Student: What surface does this minibinder cover on spermine/spermidine acetyltransferase from Amedibacterium intestinale?

The target is: MQFKQINKKNQAEIENLSIKDEQEGFLESVKQCLLDASKNPEWVCAGIYEQDTPIGFAMYGMISLTTPKNQVWIDRFMIDKNFQGKGYGKKAFQELIHIVKEAYHKDKIYLSVYENNKAAIHMYKSLGFRFNGELDFNGEKVMELSM

The starting binder is: SLDFEEVRELVREIQELLDVVERKLEEKRGEGNVNYERRREAIREFRELLKELDDPEEKIKLIAIVARFIRKAGKQLGIPDDIQDRLDEIEDEM

A model of the two together, with the target as the first chain:
């Protein structure tokens, strides 16, 4: 399983990843995420690959202009619907945690999640994330992982 | 690259869209389980930052952050599609 930086050669195949219809109401498209990152280079965007097949997308970074400062966040993580329910999500997220740890050397990693997304919450908890009692700008619940 | 007046106009436009979100949040006062207070607080914080930043490049980054906030909040609050079109225009100008 490999994480590859997004460039002109792979952008279209990552933008074309399929999302389950139920997730479309919760998540920005990959295209919108790449537009957001084009305006702020503190965001890092990566394609997730299994044996050269694109299977997912991740977006993470430290965004210095807004509170909380000096925190690294995993802002987006998605697996193509054809690869969901097969263990790829947890394996990919474990690798993402390692990548973020090596890139930033922070003692915590942050994410937010809608309370009704029980499958995502279950996976995050199994990886050691805990709710910290905070809300993000949109009222999503914040979870943190202590390294 | 955008000049000072272009950035100032973008700030004015994004502030107008923040006003739309704020008015919708006021209409939703008392509706329950979404933390609308957190969104109102975020709007106040964004307005302060937009006012305090002097650097046009930092303002452009902040406008993009605020646009993302408005897009997410608008989806959840049922704000009309013309707000999305206005956001697309702002993002295209940057």
């Amino acid at each position: 399983m490999q994480f590859k930086q997004i460039n002109k050669k792979n952008q279209a195949e990552i933008e074309n990843l399929s999302i389950k219809d139920e997730q479309e109401g919760f998540l920005e498209s990959v295209k919108q995420c790449l537009l957001d990152a084009s305006k702020n280079p503190e965001w890092v965007c990566a394609g997730i690959y299994e044996q050269d097949t694109p299977i997912g997308f991740a977006m993470y970074g430290m965004i210095s202009l807004t509170t909380p400062k000096n925190q690294v966040w995993i802002d987006r993580f998605m697996i193509d619907k054809n690869f969901q329910g097969k263990g790829y999500g947890k394996k990919a997220f474990q690798e993402l945690i390692h990548i973020v740890k090596e890139a930033y050397h922070k003692d915590k990693i942050y994410l937010s999640v809608y309370e009704n997304n029980k499958a995502a919450i279950h996976m995050y908890k199994s990886l050691g994330f805990r709710f910290n009692g905070e809300l993000d700008f949109n009222g999503e619940k914040v979870m943190e992982l202590s390294m | 690259s955008l000049d000072f007046e272009e950035v100032r106009e973008l700030v004015r436009e994004i502030q107008e869209l923040l006003d739309v979100v704020e008015r919708k949040l006021e209409e939703k006062r008392g509706e329950g389980n979404v933390n609308y207070e957190r969104r109102r607080e975020a709007i106040r914080e964004f307005r302060e930052l937009l006012k305090e930043l002097d650097d046009p490049e930092e303002k452009i980054k902040l406008i993009a952050i605020v646009a993302r906030f408005i897009r997410k909040a608008g989806k959840q609050l049922g704000i009309p599609d013309d707000i999305q079109d206005r956001l697309d225009e702002i993002e295209d100008e940057m």

Tutor: Mainly the target's loop from Leu135 to Glu140, the helix bearing Asp36 and Lys39, and the loop around Leu65. The binder meets them chiefly with its second and third helices. Every structure and outcome here is computed rather than measured, with binding judged from predicted interfaces.

Student: What does Arg23→Lys + Asn35→Arg do?

Tutor: This mutant is predicted to bind more tightly and becomes the current lead. Binder Asn35 only grazes target Leu135, whereas the longer arginine reaches target Tyr114 and Gly139. Position 23 has no lasting contact either way, so the arginine is the likelier contributor, though it isn't tested alone.

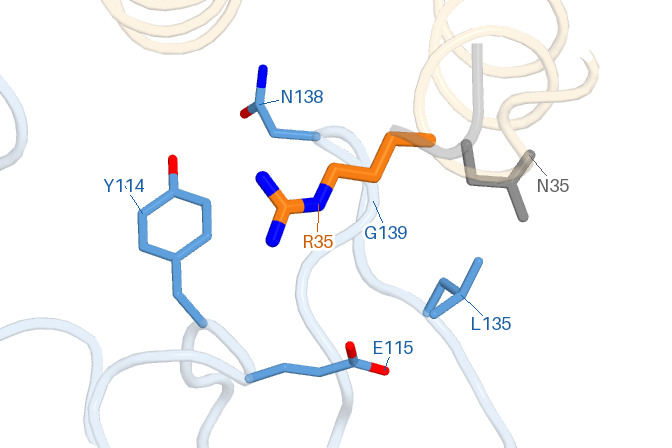
Asn35→Arg near target Tyr114 and Gly139, with the old side chain gray, the new one orange and target residues blue. Throughout, dashed lines are the polar contacts of just the one model drawn; a bond that most other predictions lack is treated as absent in the text.

Student: And Arg39→Leu + Gln76→Met on that lead?

Tutor: It is a much poorer predicted binder. Leucine still rests against target Asn138 but loses arginine's hydrogen bond to its backbone. Methionine gives up glutamine's hydrogen bond and packing with target Tyr114. Their shares of the cost can't be separated.

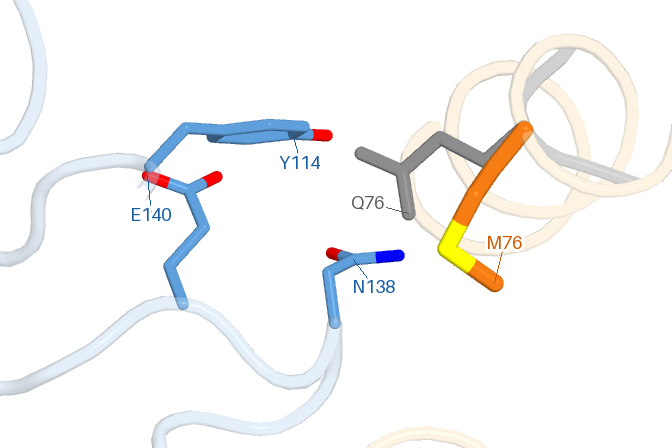
Gln76→Met with target Tyr114, Asn138 and Glu140.

Student: How does Ala42→Trp + Glu58→Trp fare?

Tutor: It is predicted to bind far more weakly, and no reliable pose emerges. In the lead, binder Ala42 sits against target Phe137, where tryptophan may not fit. Binder Glu58 only brushes target Leu65, but its replacement could matter too.

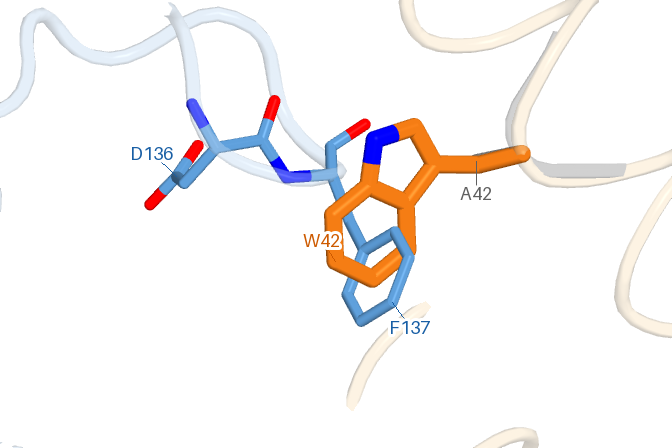
Ala42→Trp laid onto the lead's pose, beside target Asp136 and Phe137.

Student: What about Lys61→Arg + Lys72→Phe?

Tutor: Predicted binding is much weaker, with the binder's placement uncertain. Arginine keeps the charge at position 61, by target Asn40. Phenylalanine cannot reproduce binder Lys72's salt bridge with target Glu140, so I suspect that replacement more.

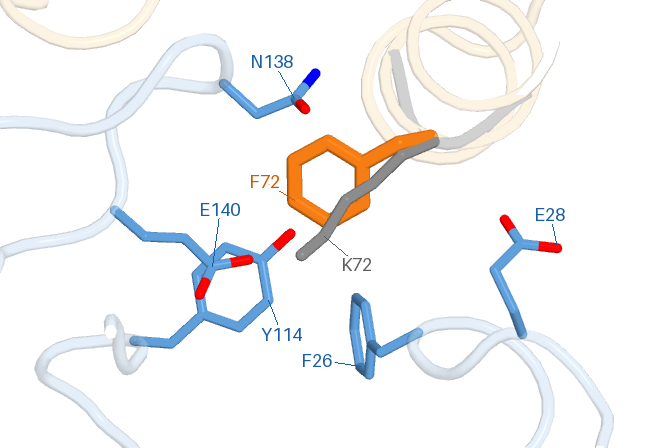
Lys72→Phe laid onto the lead's pose, near target Asn138 and Glu140.

Student: Suppose it's Glu45→Leu + Gln76→Phe?

Tutor: That gives a far poorer predicted binder. Leucine packs against target Phe137, which glutamate hardly reaches, but the new phenylalanine finds no stable partner. Target Tyr114 loses contact with both binder positions 76 and 35, so the bulky ring may disturb that edge.

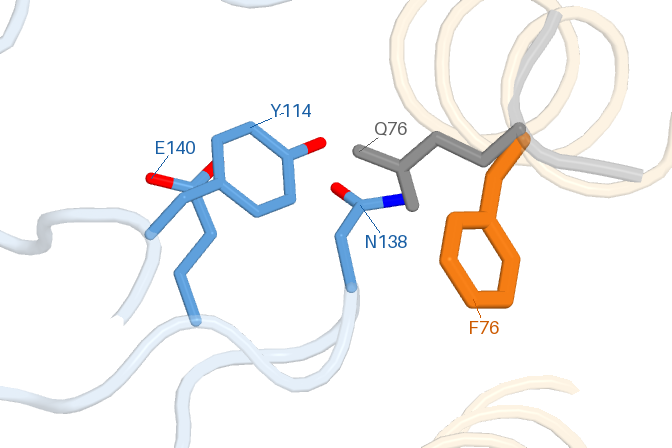
Gln76→Phe with target Tyr114, Asn138 and Glu140.

Student: What happens with Arg71→Ala + Lys72→Ala?

Tutor: The mutant is predicted to bind much more weakly and has no dependable pose. Binder Arg71 normally lies against target Gln32, and Lys72 against target Asn138 and Glu140. Alanines remove both reach and positive charge, which plausibly matters on this acidic surface.

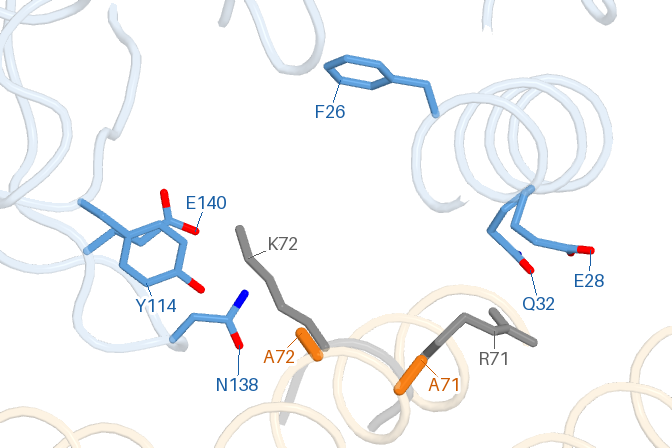
Arg71→Ala and Lys72→Ala, with target Glu28, Gln32, Asn138 and Glu140.

Student: And Val34→Leu + Glu58→Leu?

Tutor: It's a much poorer predicted binder. Valine's packing against target Leu135 disappears, and neither leucine holds a contact. The pose shifts, and binder Arg35 loses target Tyr114 while Arg38 loses its hydrogen bond to the backbone of target Asp136. The contacts don't show what triggers the shift.

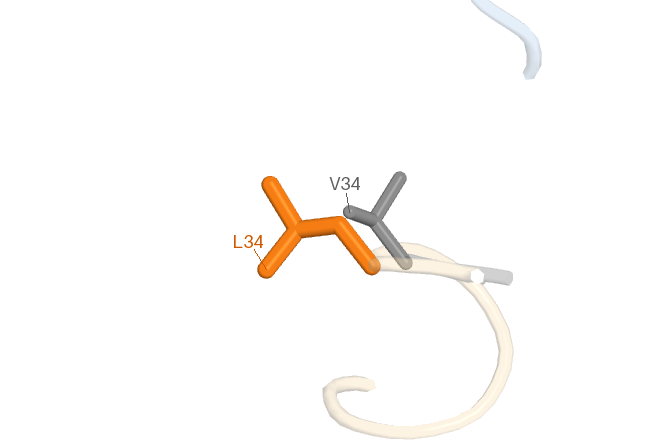
Val34→Leu with the old binder laid onto the new pose and no target residue near enough to draw.

Student: How about Ile65→Val + Phe69→Ile?

Tutor: This is predicted to bind far more weakly. At binder position 65, valine keeps target Thr66 and picks up Trp43, but loses Ile63 and Leu65. At 69, isoleucine keeps target Phe137 but loses Asn138. Shrinking both neighbors together may leave the center underpacked.

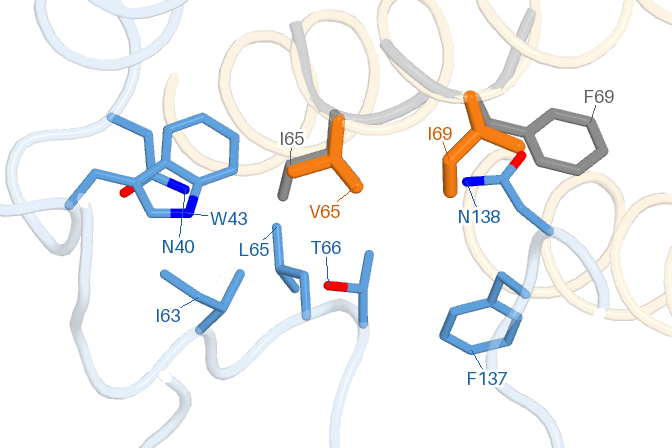
Ile65→Val and Phe69→Ile, with target Trp43, Ile63, Leu65, Thr66, Phe137 and Asn138.

Student: What of Leu53→Ser + Leu62→Ala?

Tutor: Predicted binding is about unchanged, and the lead stays. Serine drops the contact with target Leu65, while position 62 is marginal before and after. Binder Leu49 and Lys61 now meet that target leucine, perhaps compensating.

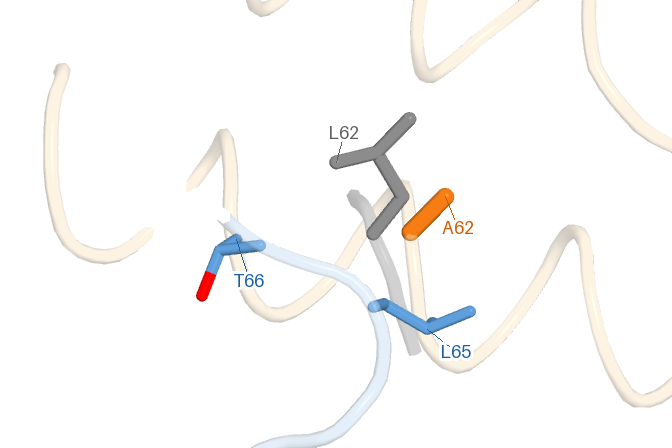
Leu62→Ala near target Leu65 and Thr66.

Student: Where does Ala42→Leu + Phe46→His land?

Tutor: It is a far poorer predicted binder. Both original residues pack against target Phe137. Leucine still does, but the more polar histidine doesn't, and binder Arg38 loses its hold on target Asp136. Crowding at 42 or lost nonpolar contact at 46 could be responsible.

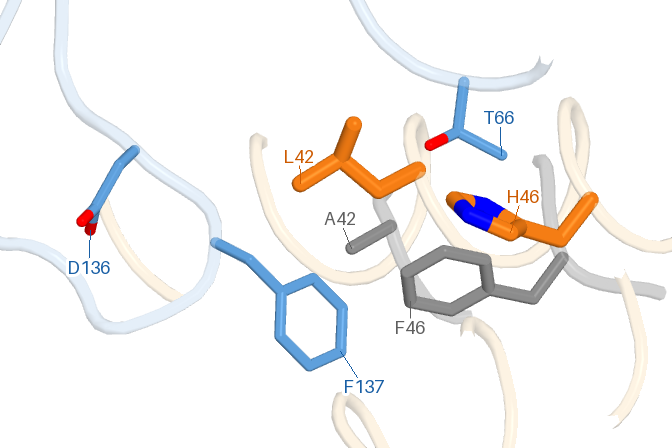
Ala42→Leu and Phe46→His, with target Thr66, Asp136 and Phe137.

Student: And Ala64→Val + Gln76→Ala?

Tutor: This mutant is predicted to bind more tightly, so both replacements join the current lead. Binder Ala64 touches only target Lys39; valine also reaches Asp36 and Trp43, plausibly filling spare room. Binder Arg68 gains a salt bridge with target Glu28. Ala76 has no lasting contact, so glutamine's hydrogen bond to target Tyr114 is dispensable here. Its loss alone therefore may not explain the methionine and phenylalanine mutants.

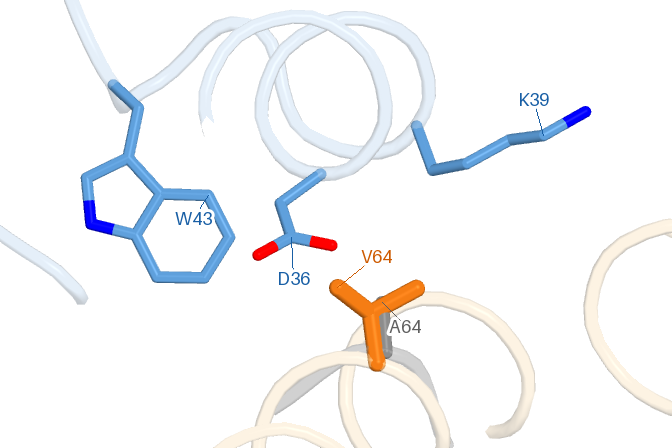
Ala64→Val with target Asp36, Lys39 and Trp43.

Student: What does Lys28→Arg + Arg38→Gln do to this lead?

Tutor: It's predicted to bind much more weakly. Binder position 28 stays off the interface. Arg38 donates hydrogen bonds to the backbone of target Leu135 and Asp136; the shorter glutamine still packs against that loop but makes neither bond, which is the likely cost.

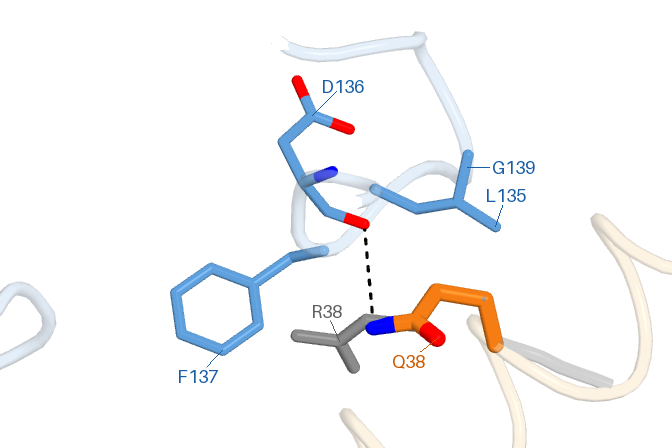
Arg38→Gln with target Leu135, Asp136, Phe137 and Gly139.

Student: How does Ile65→Tyr + Lys72→Trp turn out?

Tutor: The result is a much poorer predicted binder without a trustworthy pose. Tyrosine may crowd the space that binder Ile65 occupies among target Trp43, Ile63 and Thr66. Tryptophan, like the other replacements at 72, cannot form a salt bridge with target Glu140.

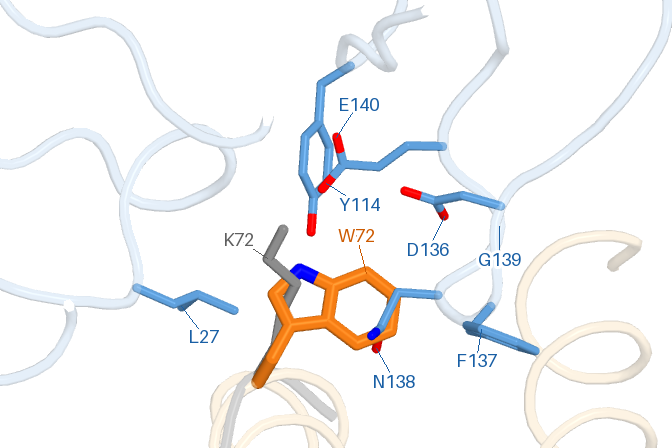
Lys72→Trp laid onto the lead's pose, near target Tyr114, Asn138 and Glu140.

Student: And Glu45→Arg + Phe69→Val?

Tutor: Predicted binding is far weaker, and the pose is unresolved. Valine removes the ring that lies against target Phe137 and Asn138, while arginine reverses a charge at the fringe of Phe137. I can't assign the loss to either.

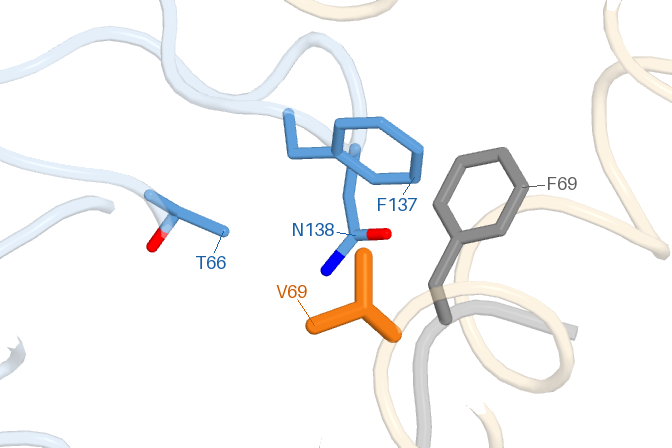
Phe69→Val with target Thr66, Phe137 and Asn138.

Student: What about Phe69→Thr + Glu91→Tyr?

Tutor: It is predicted to bind about as tightly as the lead, which stays. Threonine keeps target Phe137 but loses Asn138. Tyrosine gives up glutamate's hydrogen bond to target Gln32, but removes a negative charge near target Asp36, hydrogen bonds to that residue, and packs against target Leu35 and Lys39. A gain there may offset a loss at 69, or the ring may simply be dispensable.

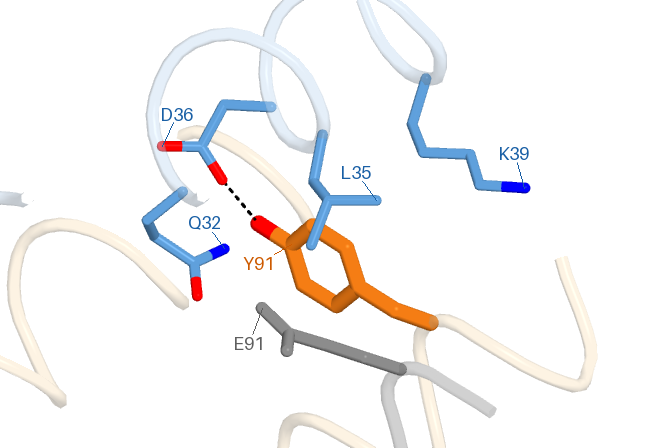
Glu91→Tyr with target Gln32, Leu35, Asp36 and Lys39.

Student: How does Val34→Phe + Arg68→His do?

Tutor: It's a poorer predicted binder. Phenylalanine packs against target Leu135, which valine only skims in this lead. Histidine, though, trades arginine's salt bridges with target Glu28, Asp36 and Asp75 for a hydrogen bond to Glu28. Being shorter and mostly neutral, it probably suits that acidic cluster less.

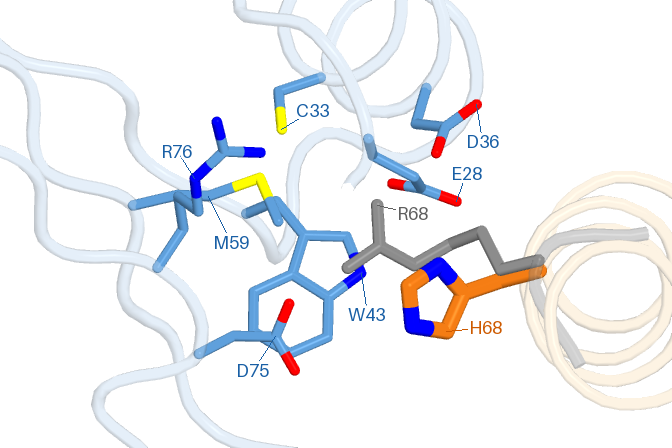
Arg68→His with target Glu28, Asp36, Trp43 and Asp75.

Student: And Leu53→Arg + Lys61→Arg?

Tutor: Predicted binding hardly changes, so neither is kept. Binder Arg53 swaps packing against target Leu65 for a hydrogen bond to its backbone. Arg61 keeps target Asn40 and adds Leu65. Its tolerance here strengthens the suspicion of Lys72→Phe in the earlier pairing.

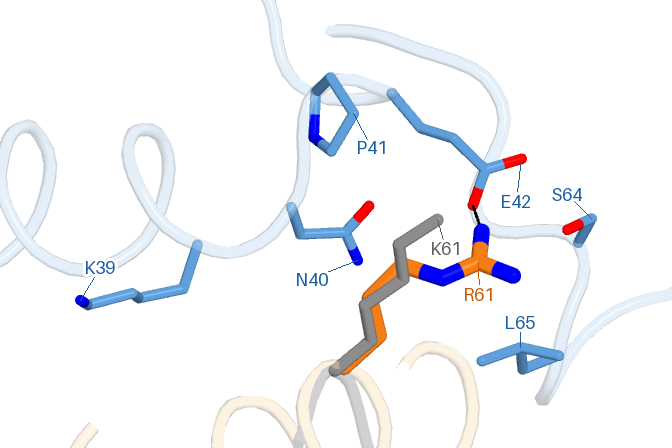
Lys61→Arg near target Asn40 and Leu65.

Student: Which design comes out best overall?

Tutor: The one carrying Arg23→Lys + Asn35→Arg + Ala64→Val + Gln76→Ala. It is predicted to bind much more tightly than the start, with a confidently modelled interface.

Its sequence is: SLDFEEVRELVREIQELLDVVEKKLEEKRGEGNVRYERRREAIREFRELLKELDDPEEKIKLIVIVARFIRKAGKALGIPDDIQDRLDEIEDEM

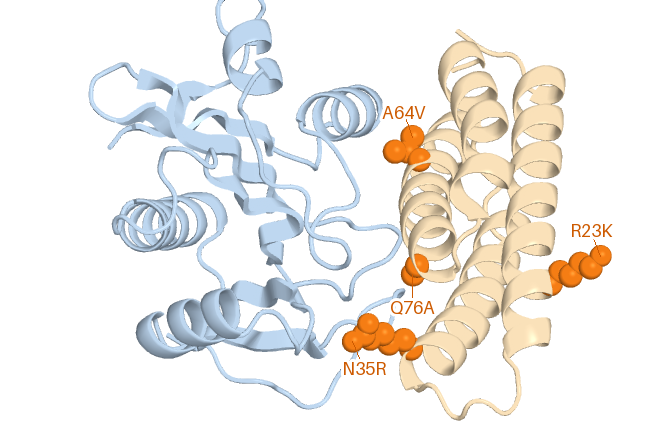
The final complex, with the target pale blue, the binder pale orange and side chains that differ from the start as orange spheres.

Student: So what does this target want from a binder?

Tutor: The predictions favor long, positive side chains: binder Arg68 at target Glu28, Asp36 and Asp75, and Lys72 at target Glu140. They also favor arginines at 35, 38 and 39 along the target's Leu135 to Gly139 loop, the latter two hydrogen bonding to its backbone.

Between these, they favor fitted nonpolar packing: binder Ala42 and Phe46 against target Phe137, and Val64 and Ile65 against target Trp43. Binder Phe69 covers target Phe137 too, though threonine is tolerated alongside Tyr91. Positions 53, 61 and 62 seem more forgiving.

They argue against removing those positive charges, enlarging position 42, resizing 65, or putting large hydrophobic residues at 76. Since every mutant pairs replacements, each single-position preference remains an inference.